A lone tryptophan, the only one in the target, sat on a strand at the binding site, in the company of histidines, lysines and several aromatic loop residues. The target was a cupin domain-containing protein from Actinomycetes, and the binder was a helical minibinder of 75 residues. Every structure and outcome described here was computed, and none was measured.

Target sequence: MGDLFEESVNGSPAVNRFVDTIGFSFGVDARKSRLTPKSFDHLEVFLGVLEPYGSTGVEPYSHGDSEELLLVIDGEVEATVGDQTFHLSALDSLPYSSSKAHRVAESAGEQATVLWAIAPPSY

Starting binder: GEGEKRRIRRRIRKRVREEMKDRPEFAANYEQIEENLLEDTFLVIMKYIGEIKTEEDFLEVLDESVSYFADLMLV

Computed backbone of the complex, before any changes:
């Protein structure tokens, strides 16, 4: 029982197949899945799916002190970092420090897909 | 049944609140994070319900799941 989330590591890289990707609920009307193994010490990457007007949360938050990159894969989002608000569409990206208050929300009323890269992992 | 699931959810919520006390960064979205942790943890417990045979098994799955998801609630 103590290894429910232990990753299978056989010393070889393996493809994350999107069709097999299941995520967990986070934020509001959003799901997130990890793309990097939890065993990575230097890099953490998540795939996020935001339903219409879904978000990372009702309020902005900060977490740790990591370098973070938001990349929009598809759709449109509004990102708030500190006191600034940015609009992003597909293939736009926004770098920021996780120590600044930040929030991301889907902004066009259609599902959006995003990626977060975080270095080092922020737990 | 529905009664058992309700009891399981109550136990999860109690454990989730204990976890959240150690994580001040959750305060901004406390209620939402609580519900996300509860629901994600509930789904894991239901997935392994047939393998949970003792109270110790349940607490182990509960503790591991809550801790795992709590580490993943923020980006």
């Amino acid at each position: 029982m103590g290894d429910l989330f232990e990753e299978s590591v056989n010393g070889s890289p393996a493809v994350n197949r999107f069709v097999d990707t299941i995520g967990f609920s986070f934020g509001v009307d959003a799901r997130k899945s990890r793309l990097t193994p939890k065993s990575f010490d230097h890099l953490e990457v998540f795939l996020g799916v935001l339903e219409p007007y879904g978000s990372t949360g009702v309020e902005p938050y900060s977490h740790g002190d990591s370098e973070e990159l938001l990349l929009v894969i598809d759709g449109e989002v509004e990102a708030t970092v500190g006191d600034q608000t940015f609009h992003l569409s597909a293939l736009d990206s926004l770098p920021y420090s996780s120590s600044k208050a930040h929030r991301v929300a889907e902004s066009a009323g259609e599902q959006a897909t995003v990626l977060w890269a975080i270095a080092p992992p922020s737990y | 049944g529905e009664g058992e699931k309700r009891r399981i959810r109550r136990r999860i919520r109690k454990r989730v609140r204990e976890e959240m006390k150690d994580r001040p960064e959750f305060a901004a979205n406390y209620e939402q994070i609580e519900e996300n942790l509860l629901e994600d943890t509930f789904l894991v417990i239901m997935k392994y319900i047939g393998e949970i045979k003792t109270e110790e098994d349940f607490l182990e799955v509960l503790d591991e799941s809550v801790s795992y998801f709590a580490d993943l609630m923020l980006v």

Each mutant carried one new mutation in the binder and was compared with the incumbent, the best design up to that point.

For the Glu25 to Gln mutant, the predicted strength of binding shrank sharply. Glu25 lay in a binder loop and only grazed the target's Tyr61 and Ser62, and the glutamine found no lasting contact. Elsewhere, the binder's Asp71 lost its salt bridge to target Lys38 and its contact with Tyr123. Those losses may have mattered, but the contacts at position 25 itself did not explain so large a drop.

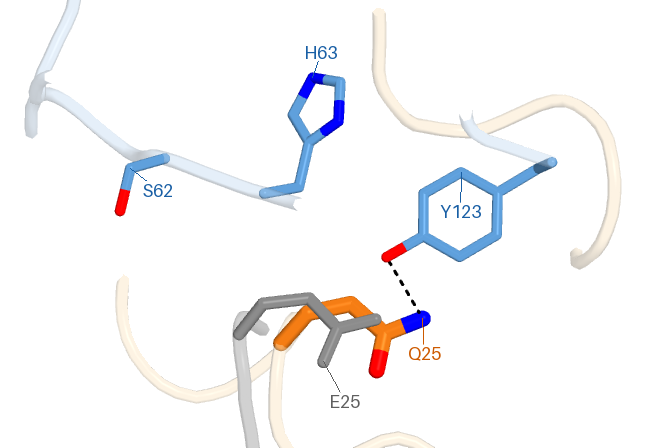
Glu25 to Gln, with the old side chain in gray, the new one in orange, and target Ser62, His63 and Tyr123 in blue. In every panel, a dashed line is a polar contact in that particular model; the discussion ignores those that don't recur across predictions.

On the next prediction, Glu25 to Met made binding little different. The methionine lay against the target's Tyr123, a reasonable pairing of a flexible nonpolar chain with an aromatic ring, but it brought no clear benefit and was not kept. Since it also removed the negative charge, loss of charge alone could not account for the glutamine result.

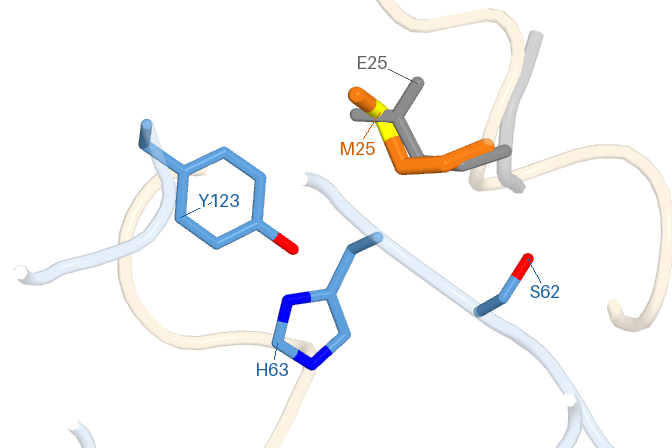
Glu25 to Met, shown with target Ser62, His63 and Tyr123.

The call for Val75 to Ala was that predicted binding went far down. Val75, the binder's last residue, nestled against the target's Phe26, Lys32 and Trp116 while its backbone hydrogen-bonded to Tyr61 and His102. With alanine, the binder could not be placed reliably. Alanine offers the same backbone groups, so the valine's nonpolar bulk was probably needed to seat the chain end.

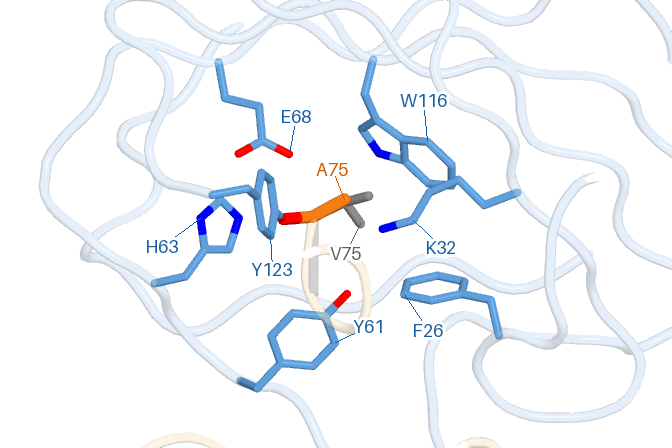
Val75 to Ala among target residues including Phe26, Lys32, Tyr61 and Trp116.

For Tyr68 to Gly, the modelled strength of binding persisted. The tyrosine, on the binder's third helix, had rested against target Phe5, which the glycine scarcely reached. The binder's Val44 and Glu64 also lost hold of Phe5, and Glu64 came away from target Asp3. This part of the packing was apparently dispensable, though removing it gained nothing and the tyrosine stayed.

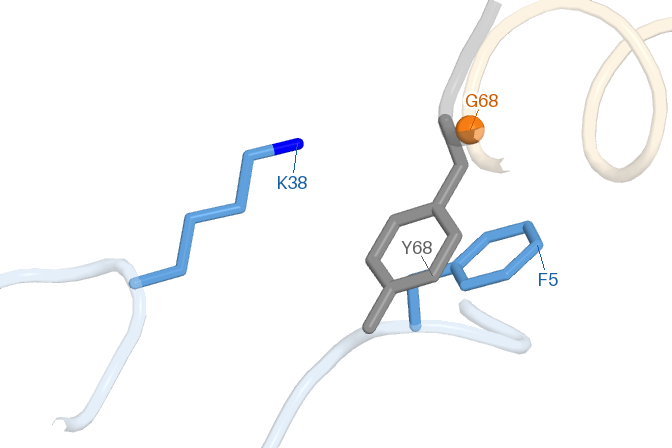
Tyr68 to Gly, shown with target Phe5 and Lys38.

As predicted, Leu74 to Pro made binding much weaker. In the binder's tail, Leu74 had leaned on the target's Tyr61 and His63 and formed a backbone hydrogen bond with Lys32. The mutant had no dependable bound arrangement. Proline restricts the backbone and lacks leucine's reach, and either property could have kept the tail from fitting.

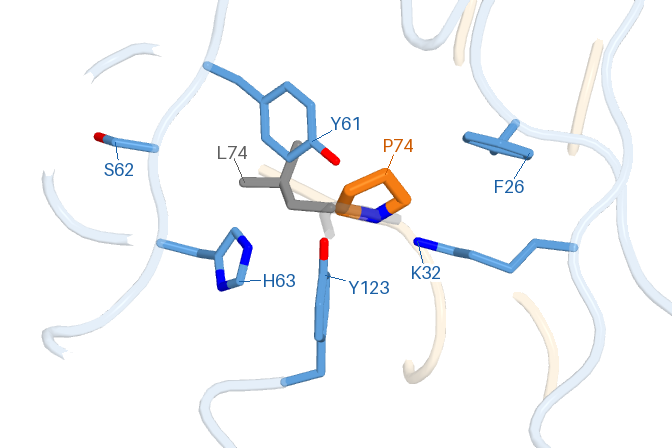
Leu74 to Pro, with target residues including Lys32, Tyr61 and His63.

The computed verdict on Val75 to Asn was that binding fell steeply. The valine's contacts with target Phe26, Lys32 and Trp116 gave way to an uncertain placement of the whole binder. Asparagine is close to valine in size but polar, and its amide is costly to bury beside aromatic rings. Together with the alanine result, this suggested a need for both bulk and nonpolar character.

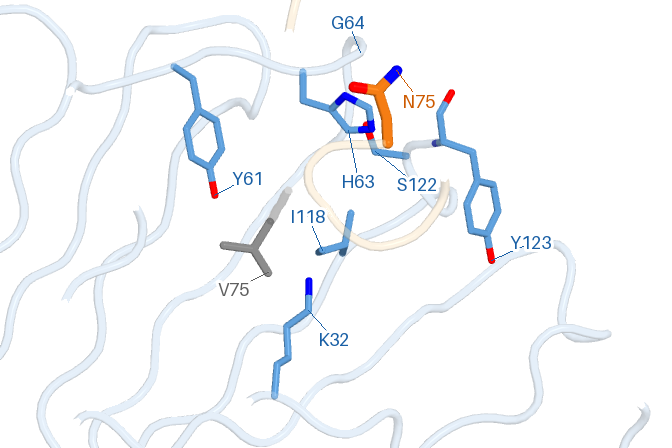
Val75 to Asn, laid onto the incumbent's pose, with target residues including Lys32, Tyr61, His63 and Ile118.

For the Phe69 to Lys mutant, the expected strength of binding shrank. From the third helix, Phe69 had touched both Phe5 and Phe24 of the target. Lysine kept only Phe24, and the binder's Asp40 lost its own contact with that ring. A slender, charged side chain was probably a poor substitute within a cluster of phenylalanines.

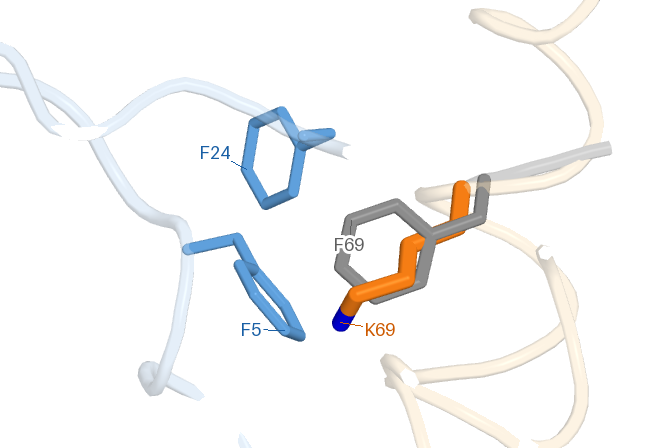
Phe69 to Lys, shown with target Phe5 and Phe24.

Asn29 to Asp was predicted to make binding far weaker. From a binder loop, Asn29 had fitted against the target's Gly57 and Glu59 and hydrogen-bonded to the backbone of Val58 and Glu59. No trustworthy complex emerged with aspartate. It has nearly the same shape, but it lacks the amide's hydrogen bond donor and would bring a negative charge close to target Glu59, both plausible causes.

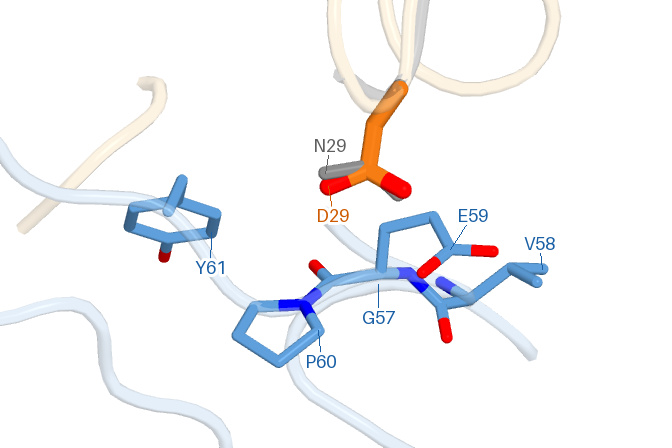
Asn29 to Asp, laid onto the incumbent's pose, beside target Gly57 through Tyr61.

The call for Val44 to Gln was that predicted binding stayed flat. On the second helix, glutamine met target Phe5 as valine had, perhaps through its methylene groups. The binder's Glu64 lost its contact with target Asp3 and its hydrogen bond to the Leu4 backbone, at no evident cost. The valine was retained.

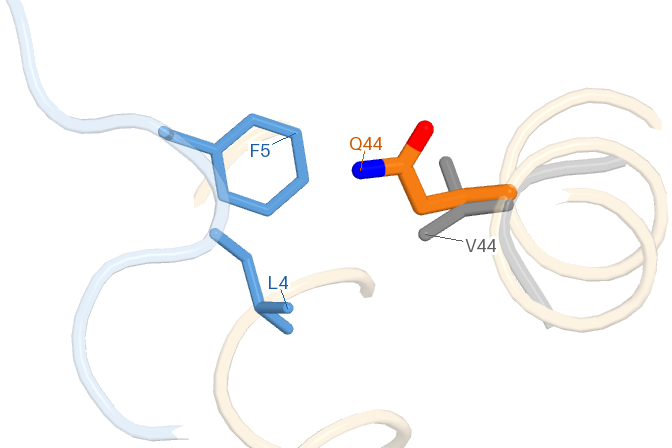
Val44 to Gln, shown with target Leu4 and Phe5.

For Asn29 to Ser, the computed strength of binding shrank greatly. Where asparagine had gripped the backbone of target Val58 and Glu59, serine left the binder's position unresolved. Serine is neutral, so charge repulsion could not explain both results at this position. The likelier common requirement was an amide with the reach and geometry to bond to that backbone.

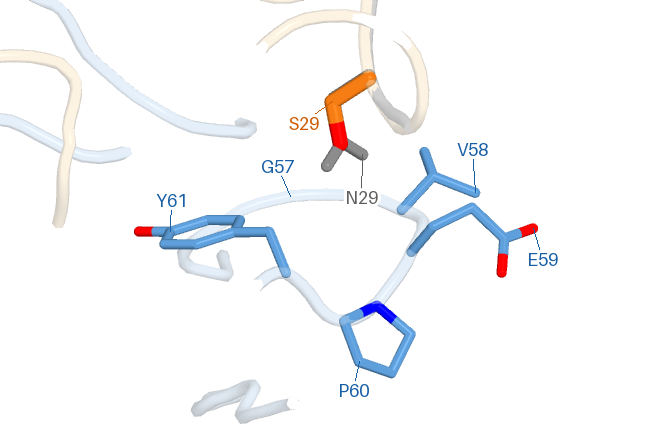
Asn29 to Ser, laid onto the incumbent's pose, beside target Gly57 through Tyr61.

In the prediction for Asp40 to Asn, binding became stronger. This second-helix residue kept its contact with target Ser25 and its hydrogen bond to that serine's backbone, though it no longer lay against Phe24. One turn away, the binder's Asn36 gained a hydrogen bond to target Ser25. A neutral amide is easier to shield from water than a carboxylate and can donate as well as accept, which may have suited this loop. The mutant replaced the starting design as the incumbent, and Asn40 was carried forward.

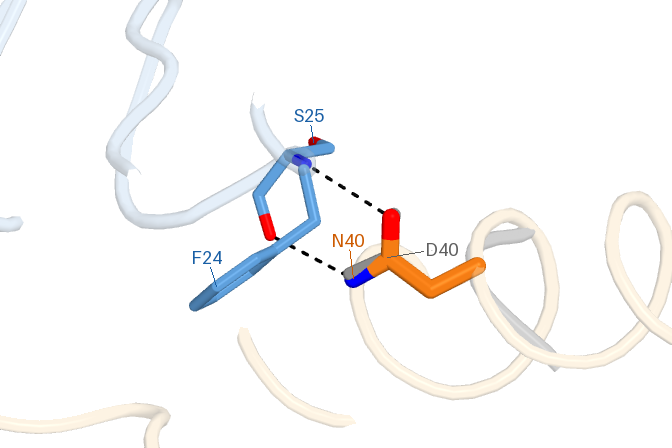
Asp40 to Asn, shown with target Phe24 and Ser25.

The modelled result for Val61 to Ser was that binding held about level. Val61, on the third helix, had sat against the target's Met1 and Leu4, which the smaller, polar serine only brushed. The binder's Glu60 lost its contact with target Met1 and its hydrogen bond to the Gly2 backbone, while binder Glu64 picked up contact with Gly2. The target's N-terminus seemed to accept more than one arrangement, and the incumbent stood.

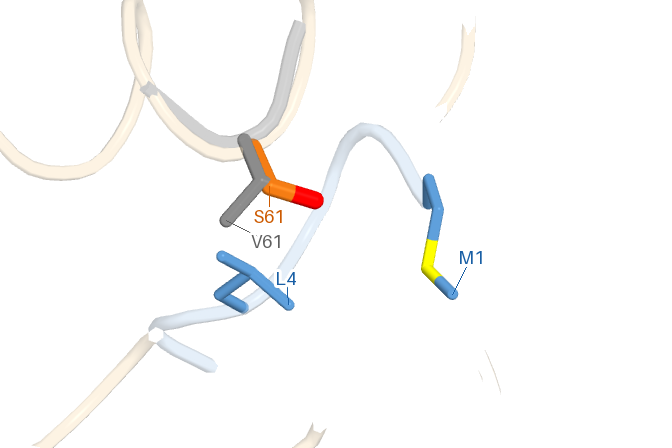
Val61 to Ser, shown with target Met1 and Leu4.

For the Phe69 to Pro mutant, predicted binding strength dropped heavily. Like lysine, proline kept target Phe24 and lost Phe5. The binder's Tyr68 gained contact with Phe24 as its Met73 lost it, and the hydrogen bond from binder Asn36 to target Ser25 disappeared. Beyond removing the aromatic ring, proline probably distorted the third helix, since it cannot donate a backbone hydrogen bond.

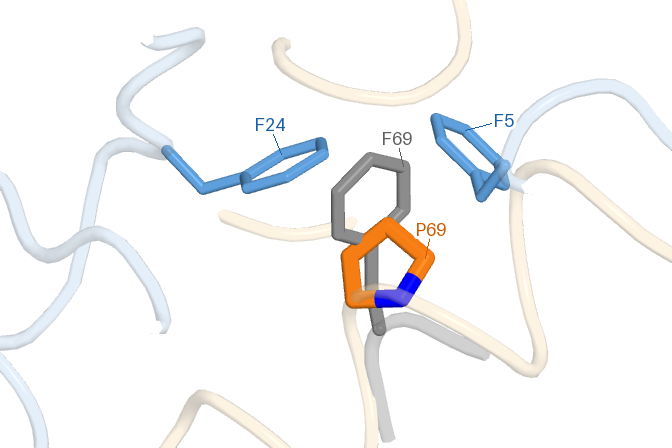
Phe69 to Pro, shown with target Phe5 and Phe24.

Glu64 to Thr was predicted to leave binding much the same. On the third helix, Glu64 had touched target Asp3, Leu4 and Phe5 and bonded to the Leu4 backbone, with its charge close to the like charge of Asp3. Threonine kept only the packing against Leu4 and Phe5, and binder Glu60 lost its bond to target Gly2. Relief from repulsion may have offset the lost hydrogen bonds. The mutation was not kept.

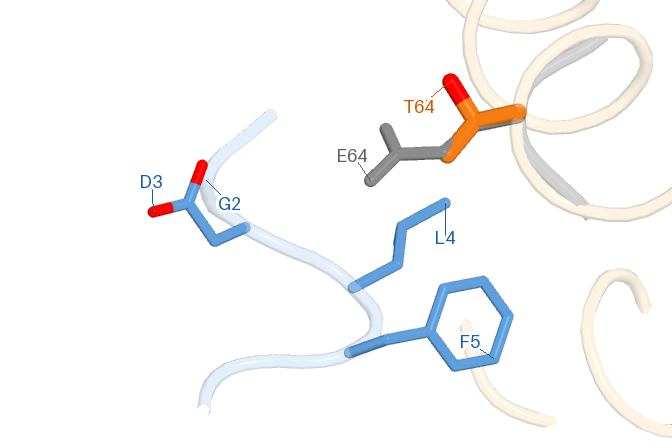
Glu64 to Thr, beside target Gly2, Asp3, Leu4 and Phe5.

The call for Glu25 to Ile was that expected binding stayed flat. Where glutamate had made only glancing contact, isoleucine settled against target His63 and Tyr123. That tyrosine also gained contact with the binder's Phe26 and a hydrogen bond to the backbone of binder Ala70. As with methionine, extra contact here brought no clear advantage, and the incumbent remained.

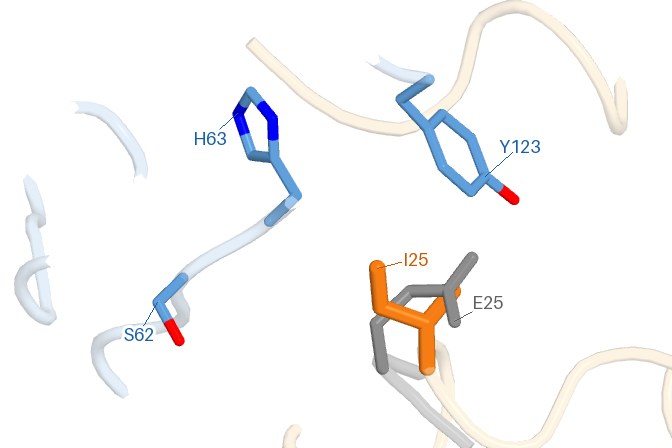
Glu25 to Ile, shown with target Ser62, His63 and Tyr123.

For Met73 to Phe, the modelled strength of binding shrank. In the incumbent, Met73 lay just past the third helix, against target Phe24. Phenylalanine met target Phe26 instead and formed a backbone hydrogen bond with Lys32. Meanwhile, binder Leu74 lost its own bond to that lysine, and binder Val75 came away from target Phe26 and Thr56. The rigid ring may have nudged the tail out of place.

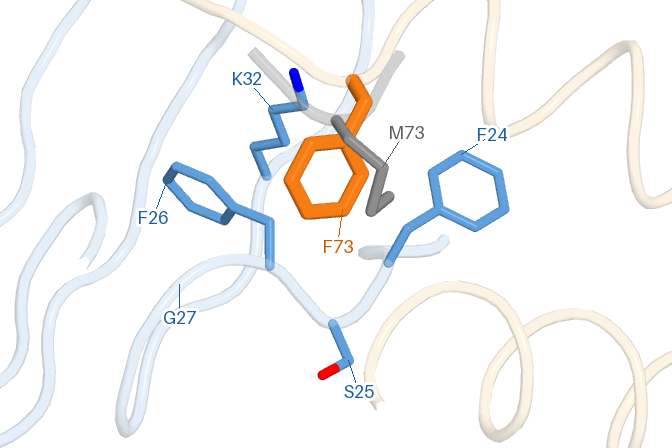
Met73 to Phe, with target Phe24 through Gly27 and Lys32.

According to the prediction, Met73 to Gln made binding weaker. Glutamine exchanged the contact with target Phe24 for one with Phe26 and a hydrogen bond to the Ser25 backbone. However, binder Asn36 lost its bond to that serine, and binder Leu72 left target Phe24. Both replacements disturbed neighboring contacts, suggesting that methionine fitted by being flexible as well as nonpolar.

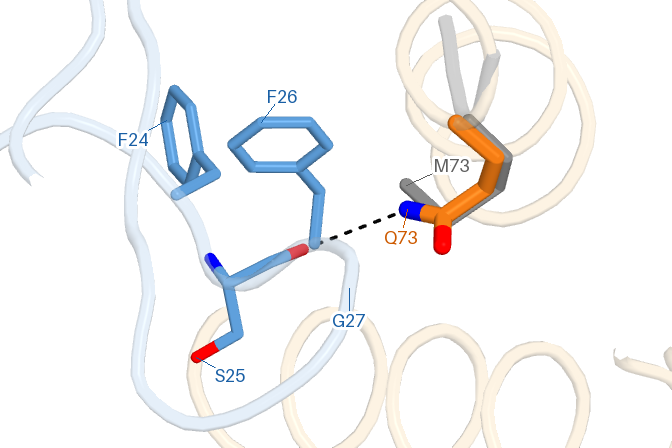
Met73 to Gln, with target Phe24, Ser25, Phe26 and Gly27.

The call for Leu72 to Thr was that predicted binding went up. At the end of the third helix, leucine had rested on target Phe24 and Phe46. Threonine kept Phe46 and the backbone hydrogen bond to target Lys32, but traded Phe24 for Arg34 and Lys38. The binder's Tyr68 and Asp71 gained packing against Lys38 too, while its Met73 shifted from target Phe24 to Phe26 and its Val75 left that Phe26. A smaller, polar side chain may have let the helix settle toward the basic residues. This mutant became the incumbent.

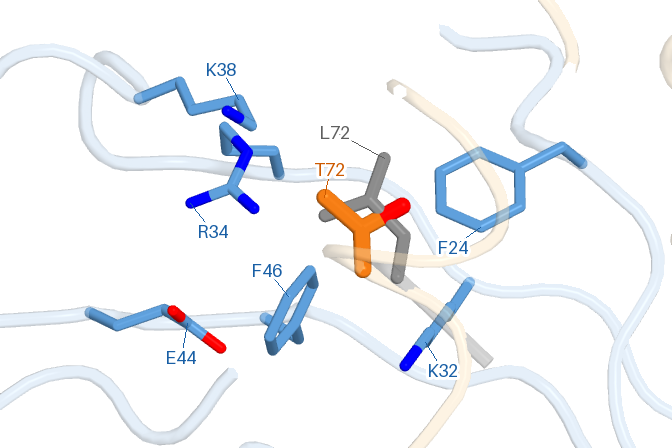
Leu72 to Thr, with target Phe24, Lys32, Arg34, Lys38, Glu44 and Phe46.

The best design overall combined Asp40 to Asn with Leu72 to Thr. It was predicted to bind far better than the starting binder, and its interface was modelled with confidence.

Final binder: GEGEKRRIRRRIRKRVREEMKDRPEFAANYEQIEENLLENTFLVIMKYIGEIKTEEDFLEVLDESVSYFADTMLV

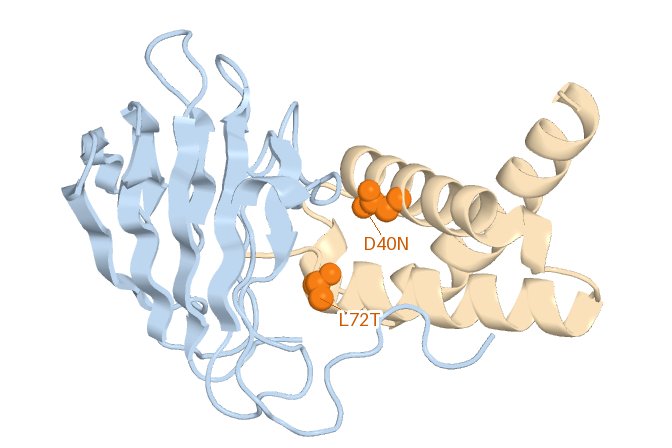
The whole final complex, with the target in pale blue, the binder in pale orange, and binder Asn40 and Thr72 as orange spheres.

The predictions favored a binder whose tail reached the target's Trp116, with a branched nonpolar valine at position 75, leucine at 74 and a flexible methionine at 73, and whose backbone there bonded to target Lys32, Tyr61, His63 and His102. They favored neutral amides facing the target's loop backbones, with Asn29 against Val58 and Glu59, and Asn40, supported by Asn36, against Ser25. They also preferred an aromatic ring at binder position 69, touching target Phe5 and Phe24, and a small polar threonine at 72, beside target Arg34 and Lys38.

Binder positions 44, 61, 64 and 68, facing the target's N-terminal stretch, each tolerated the one substitution tried. Position 25 accepted nonpolar residues without gain but fared badly as glutamine, for unclear reasons. The predictions also argued against proline at 69 or 74, lysine at 69, a rigid ring or an amide at 73, a smaller or polar side chain at 75, and giving up the amide at 29.